# Designing a minibinder against a CdiI immunity protein

The target was a CdiI immunity protein domain-containing protein from Gammaproteobacteria, or possibly one domain of it. Its site combined a helix face with neighboring loops and offered tyrosine rings, a proline and several charged side chains.

Target sequence: MNLKEHTERICSLLEHSSYEEEAESIQDMYYKVEHLETNHAERISALENLISRCHPRWLGDYYIAGLSYQEWTNLIASFKKKLLKEIKRSRN

The starting minibinder had 88 residues: NSSSSAAERARRIFRILRLLKRLIYRYLRRQARKESEEEEEESEEEEEEEEERIDKIALSILYAFEKILEKMSDKDLDKLLKELEKIA

Predicted starting complex, target first:
Amino acid sequence: MNLKEHTERICSLLEHSSYEEEAESIQDMYYKVEHLETNHAERISALENLISRCHPRWLGDYYIAGLSYQEWTNLIASFKKKLLKEIKRSRN
Amino acid sequence: NSSSSAAERARRIFRILRLLKRLIYRYLRRQARKESEEEEEESEEEEEEEEERIDKIALSILYAFEKILEKMSDKDLDKLLKELEKIA
Repeated sequence: MNLKEHTERICSLLEHSSYEEEAESIQDMYYKVEHLETNHAERISALENLISRCHPRWLGDYYIAGLSYQEWTNLIASFKKKLLKEIKRSRN
Repeated sequence: NSSSSAAERARRIFRILRLLKRLIYRYLRRQARKESEEEEEESEEEEEEEEERIDKIALSILYAFEKILEKMSDKDLDKLLKELEKIA
């Protein structure tokens, strides 16, 4: 699953679990990742913002209907790994 | 209705896991602080790395608990939830 597909799945899961504000905020950040040049400061800031959400005490604190806790936190961890790979590209 | 009952069980398990998470983080952070004698010398990066290590440990423990909770009766889950609410 690429970064775009990952973002869409996380946002869909959040929306279906009634966390529409979190989903919208993530989509707003990802819009910048998608539409700004790799080395743009605002794009890097958006990636950092998204990475900062990817832990048990932020995104992991949401109840996601239809997923076990392990399934949800594994999805978050995988998303974080892809975001870290992307921001590494931006710093090189 | 069966959908409501299954959803209620899932929410109860989640609430138990959230309470356990609270207790686990409290313990792990206290242990990390006791082992860190020079907290003022730690950088922001070192604090973030310590939090990541704590997160990994906490998740491992919570995954084991989730498997146990999924096998428990609804009655035992309810009793456990009530006891955890007293101490968390």

Helix 1 of the binder lay along target D61, Y62 and Y63, and helix 2 covered target Q70 and T73. Both reached target P56, R57 and Y69. Every gain, loss or lack of change below was a computed estimate rather than a measurement, as was every structure.

## The target's tyrosines and their surroundings

Step 1 changed binder A to E at position 7, where the alanine in helix 1 only grazed target Y63. The result was a better predicted binder and became the working design. E7 rested against that tyrosine and hydrogen bonded to it, probably because the longer side chain brought an acceptor within reach.

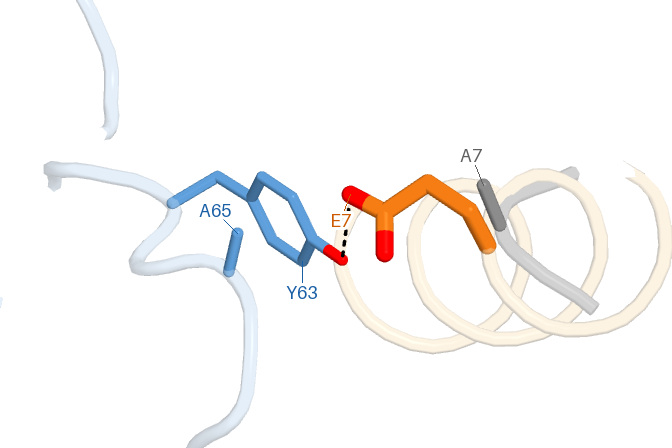
A to E at position 7 is shown near target Y63 and A65, with the old side chain gray, the new one orange and the target residues blue. Throughout, dashed lines are the polar contacts of just the one model drawn; the text follows the consensus of the predictions, so the two can differ.

Step 2 made two edits in helix 2, Y to F at position 63 and E to K at position 66. Binder Y63 had touched target Y69 and Q70 and hydrogen bonded to T73. Binder E66 had touched target S68 and Y69 and bonded to the backbone of Y69 and Q70. The calculation strongly disfavored the pair, and no reliable binding arrangement emerged. Phenylalanine lacks the hydroxyl and lysine cannot accept hydrogen bonds from backbone amides, so either edit could have been responsible.

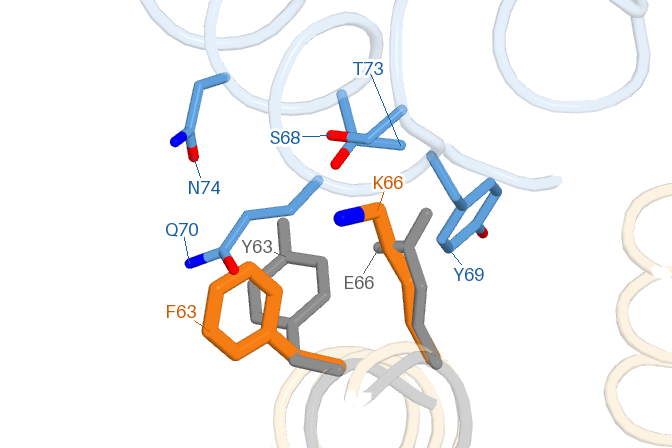
Y to F at position 63 and E to K at position 66 are overlaid on the earlier pose beside target S68, Y69, Q70 and T73.

Step 3 combined F to I at position 14 with D to Y at position 55. Binder F14 had nestled among target D61, Y62, Y63 and Y69, while binder D55 touched target P56 and formed a salt bridge with R57. This was a far poorer predicted binder. It could not be placed with confidence, plausibly because it gave up both an aromatic contact and a charge pair.

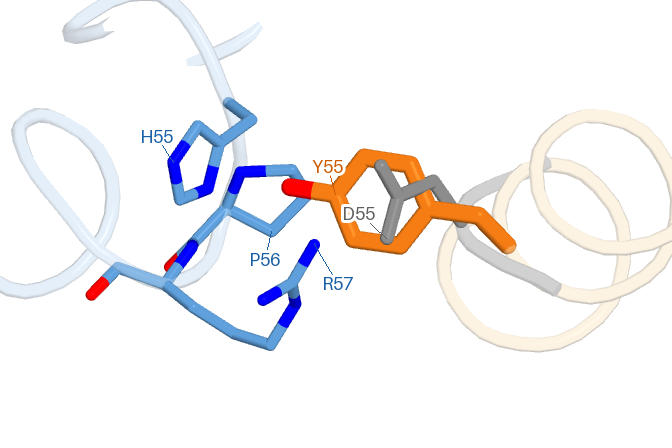
D to Y at position 55 is superimposed on the earlier pose near target H55, P56 and R57.

Step 4 changed only F to E at position 14, replacing the ring within that same tyrosine-rich patch. The edit was heavily disfavored by the calculation. E14 touched only target Y63, and binder E7 and A10 lost their hold on that residue, although binder E51 gained packing against target R57. A carboxylate was probably a poor substitute for a broad nonpolar ring that helped seat helix 1.

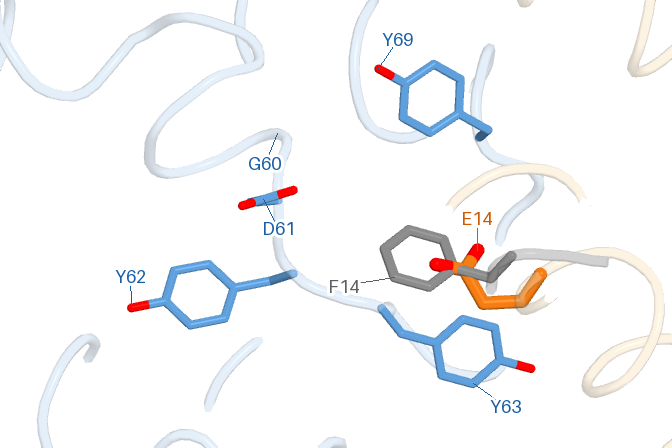
F to E at position 14 is shown among target D61, Y62, Y63 and Y69.

## Around target P56, R57 and Y69

Step 5 introduced L to K at position 59 and L to E at position 62. Both binder leucines had leaned on target Y69, and L59 also met target P56 and T73. The variant was a much poorer predicted binder, with no dependable pose. Burying charges against this largely nonpolar surface was the likely cost.

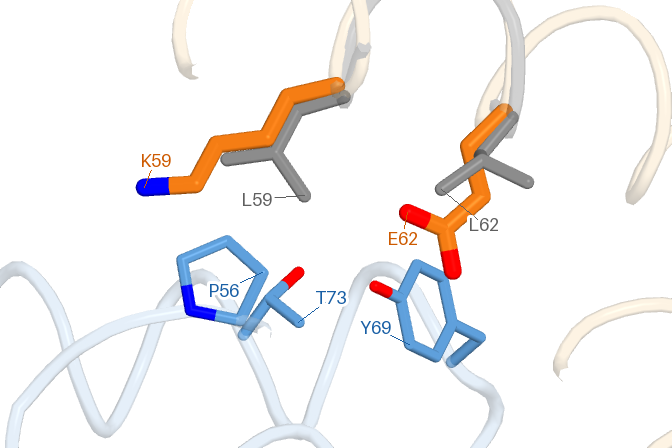
L to K at position 59 and L to E at position 62 are laid over the earlier pose by target P56, Y69 and T73.

Step 6 paired E to D at position 51 with L to M at position 59. Binder E51 had formed a salt bridge with target R57, and L59 spanned target P56, Y69 and T73. The calculation disfavored the combination. Methionine kept the leucine's partners, but D51 made no lasting contact and binder D55 also lost its bridge to R57. The shorter acid may have fallen out of reach, though a poorer fit of methionine could not be excluded.

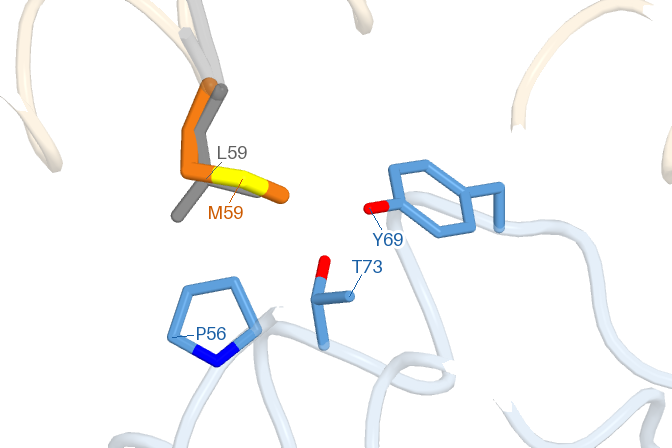
L to M at position 59 faces target P56, Y69 and T73.

In step 7 the edits were K to R at position 21 and Y to R at position 25. Binder K21 had touched target P56, hydrogen bonded to the backbone of P56 and G60, and paired with D61. Binder Y25 had lain against target R57. A far poorer predicted binder resulted, and its placement was uncertain. Arginine may have fitted the lysine's niche badly at 21, or repelled target R57 from 25.

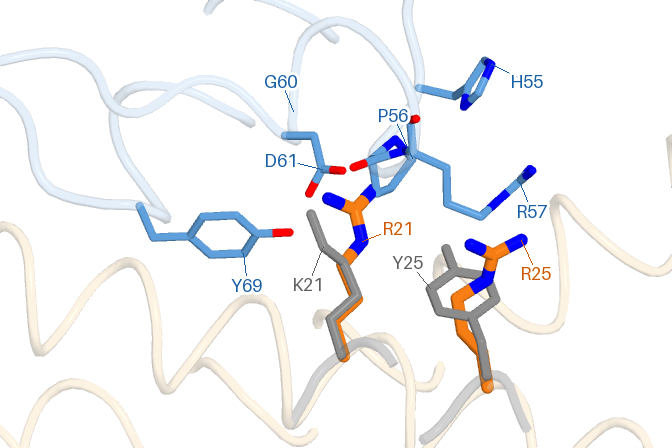
K to R at position 21 and Y to R at position 25 are overlaid on the earlier pose near target P56, R57, G60 and D61.

Step 8 changed A to M at position 10 and R to H at position 29. Binder A10 had touched target Y63, and binder R29 sat against the similarly charged target R57. The calculation was essentially indifferent, so neither edit was kept. M10 still met Y63, H29 only brushed R57, and binder D55 lost its salt bridge. Any relief from repulsion may have been offset by that loss.

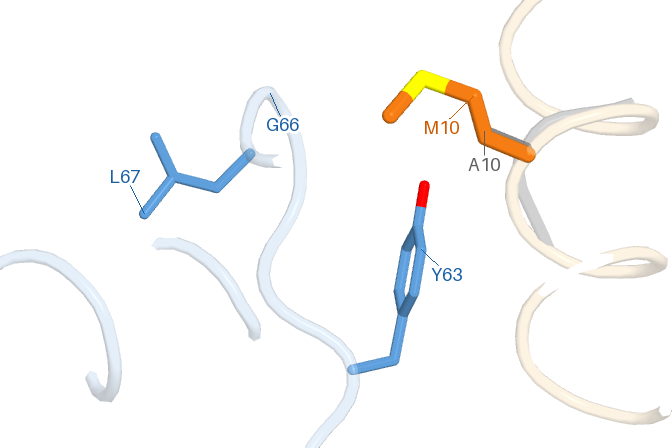
A to M at position 10 appears beside target Y63, G66 and L67.

Step 9 returned to the binder leucines over target Y69, with L to K at position 59 and L to P at position 62. These edits were strongly disfavored by the calculation and gave no trustworthy complex. Proline could have disrupted helix 2, but the lysine shared with step 5 might have been enough by itself.

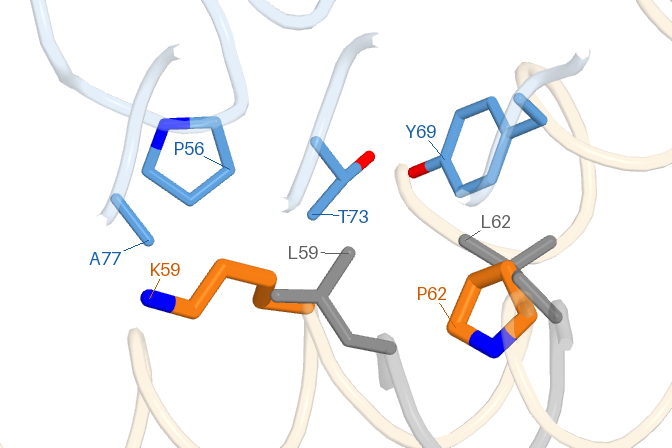
L to K at position 59 and L to P at position 62 are shown with target P56, Y69, T73 and A77.

Step 10 made a single edit, Y to E at position 25, where the binder's ring had rested on target R57. It produced a much poorer predicted binder that lacked a convincing pose. Although an acid could in principle pair with arginine, this position seemed to need the flat packing surface of the tyrosine.

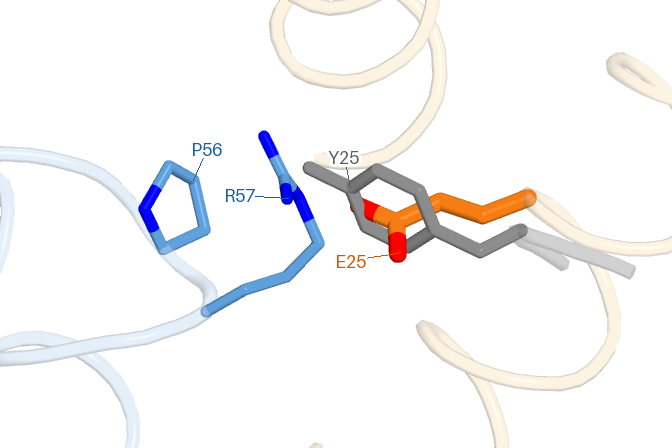
Y to E at position 25 is superimposed on the earlier pose next to target P56 and R57.

## Helix 1 opposite target D61

Step 11 combined A to K at position 10, next to target Y63, with K to L at position 21, where the lysine had bonded to target D61 and the nearby backbone. The calculation disfavored this by a wide margin. K10 kept the Y63 contact, whereas L21 merely touched target P56 and R57. Binder D55 also lost its salt bridge, and binder E66 its contact with target S68. The missing polar bonds at 21 were the likelier cause, though that edit was not isolated.

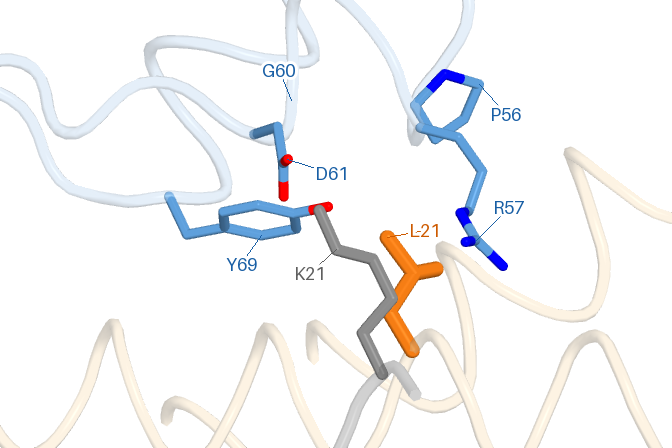
K to L at position 21 is shown near target P56, R57, G60 and D61.

Step 12 brought A to R at position 10, again beside target Y63, and R to I at position 18, where the arginine had formed a salt bridge with target D61. Predicted binding was about the same, and the working design stood. R10 touched Y63 and I18 lay against D61, suggesting that this salt bridge was replaceable.

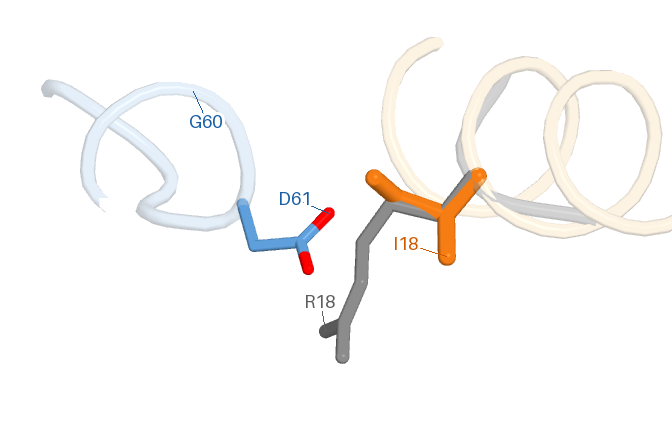
R to I at position 18 sits beside target G60 and D61.

Step 13 changed R to M at position 18 and E to K at position 44. Binder R18 had paired with target D61, while E44 in helix 2 had no consistent partner on the target. The calculation favored the variant, and both edits joined E7 in the working design. M18 reached target Y69, K44 stayed out of contact, and binder K21 lost its hydrogen bond to target G60. Flexible methionine may have found packing that branched isoleucine missed, but the charge reversal at 44 could also have contributed.

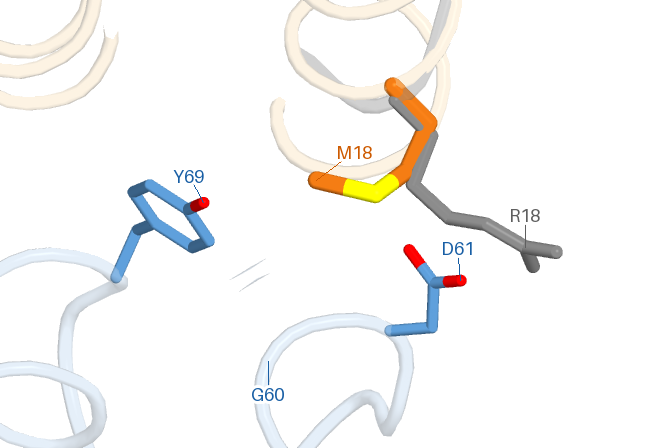
R to M at position 18 is shown with target G60, D61 and Y69.

Step 14 tried K to G at position 21 and R to D at position 29. Binder K21 had still bonded to target D61 and the P56 backbone, and binder R29 lay near target R57. This was a far poorer predicted binder than the new working design. G21 made no stable contact and D29 scarcely reached R57. Binder M18 shifted from target Y69 to D61, binder Y25 picked up target H55 and P56, and binder E51 and E52 lost their salt bridges to target R57 and K80. Glycine probably removed an anchor and loosened the helix, although the aspartate's share was unknown.

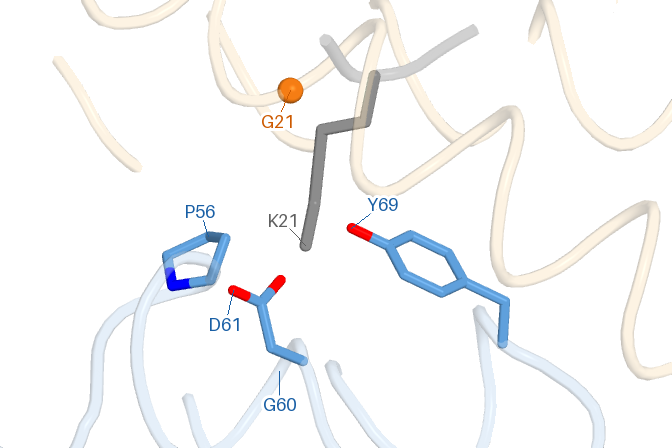
K to G at position 21 appears near target P56, G60, D61 and Y69.

## The target's helix face and the binder's periphery

Step 15 paired L to V at position 17 with Y to T at position 63. Both binder residues had touched target Y69, and the tyrosine also met target Q70 and hydrogen bonded to T73. The pair was disfavored by the calculation. V17 retained its contact, but T63 reached only Q70, and binder E52 lost its bridge to target K80. Threonine was probably too short to put its hydroxyl where tyrosine's had been.

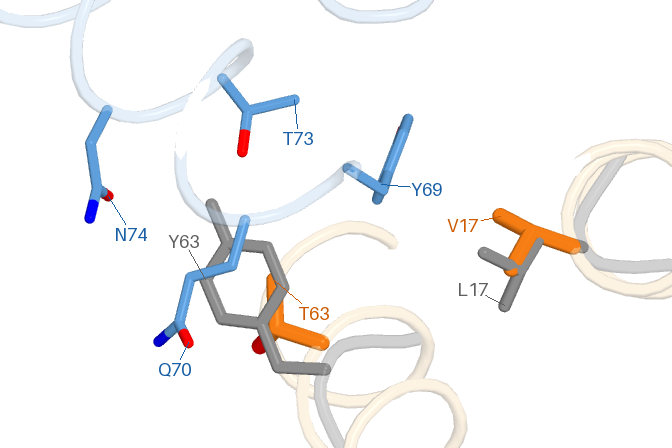
Y to T at position 63 and L to V at position 17 are shown with target Y69, Q70, T73 and N74.

Step 16 changed E to G at position 37, a helix 1 residue with no persistent target contact. The variant was about as good a predicted binder and was not carried forward. Glycine made no lasting contact either, consistent with a position outside the interface.

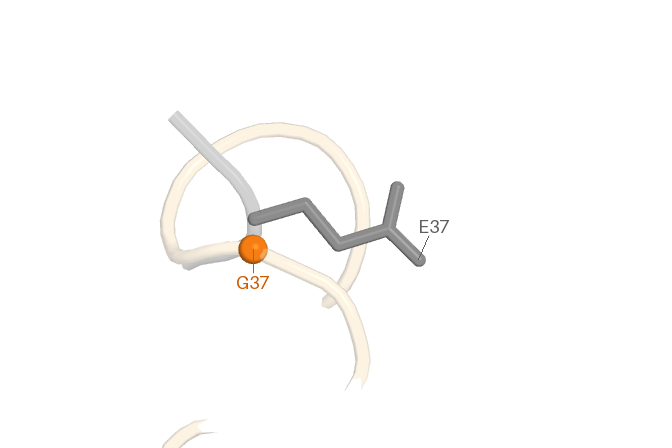
E to G at position 37 is shown with no target residue near enough to draw.

## The interface as a whole

The best design came from step 13 and carried A to E at position 7, R to M at position 18 and E to K at position 44. It was a better predicted binder than the start, with a confidently modelled interface.

Its sequence was: NSSSSAEERARRIFRILMLLKRLIYRYLRRQARKESEEEEEESKEEEEEEEERIDKIALSILYAFEKILEKMSDKDLDKLLKELEKIA

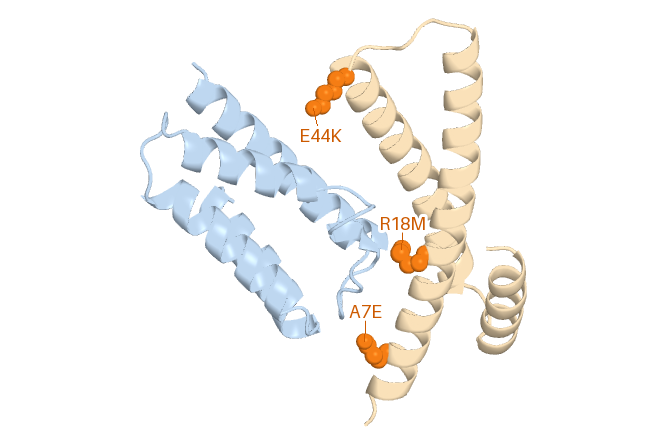
The whole final complex shows the target in pale blue, the binder in pale orange and the side chains that differ from the start as orange spheres.

The predictions favored a nonpolar center on the binder: an aromatic F14 against target Y62 and Y63, and L17, M18, L59 and L62 around target Y69. At the rim they favored a hydrogen-bonding glutamate at 7 for target Y63 and a tyrosine at 25 for target R57.

Paired edits gave less direct support for the other polar anchors. These were binder K21 at target D61 and the P56 backbone, binder E51 and D55 at target R57, binder Y63 at target T73, and binder E66 at the backbone of target Y69 and Q70. Binder positions 10, 29 and 37 tolerated some substitutions.

The changes to avoid, according to the predictions, were putting charge or proline into the nonpolar center, trading the rings at 14 or 25 for acids, replacing K21, and shortening or reversing the charge of the polar anchors.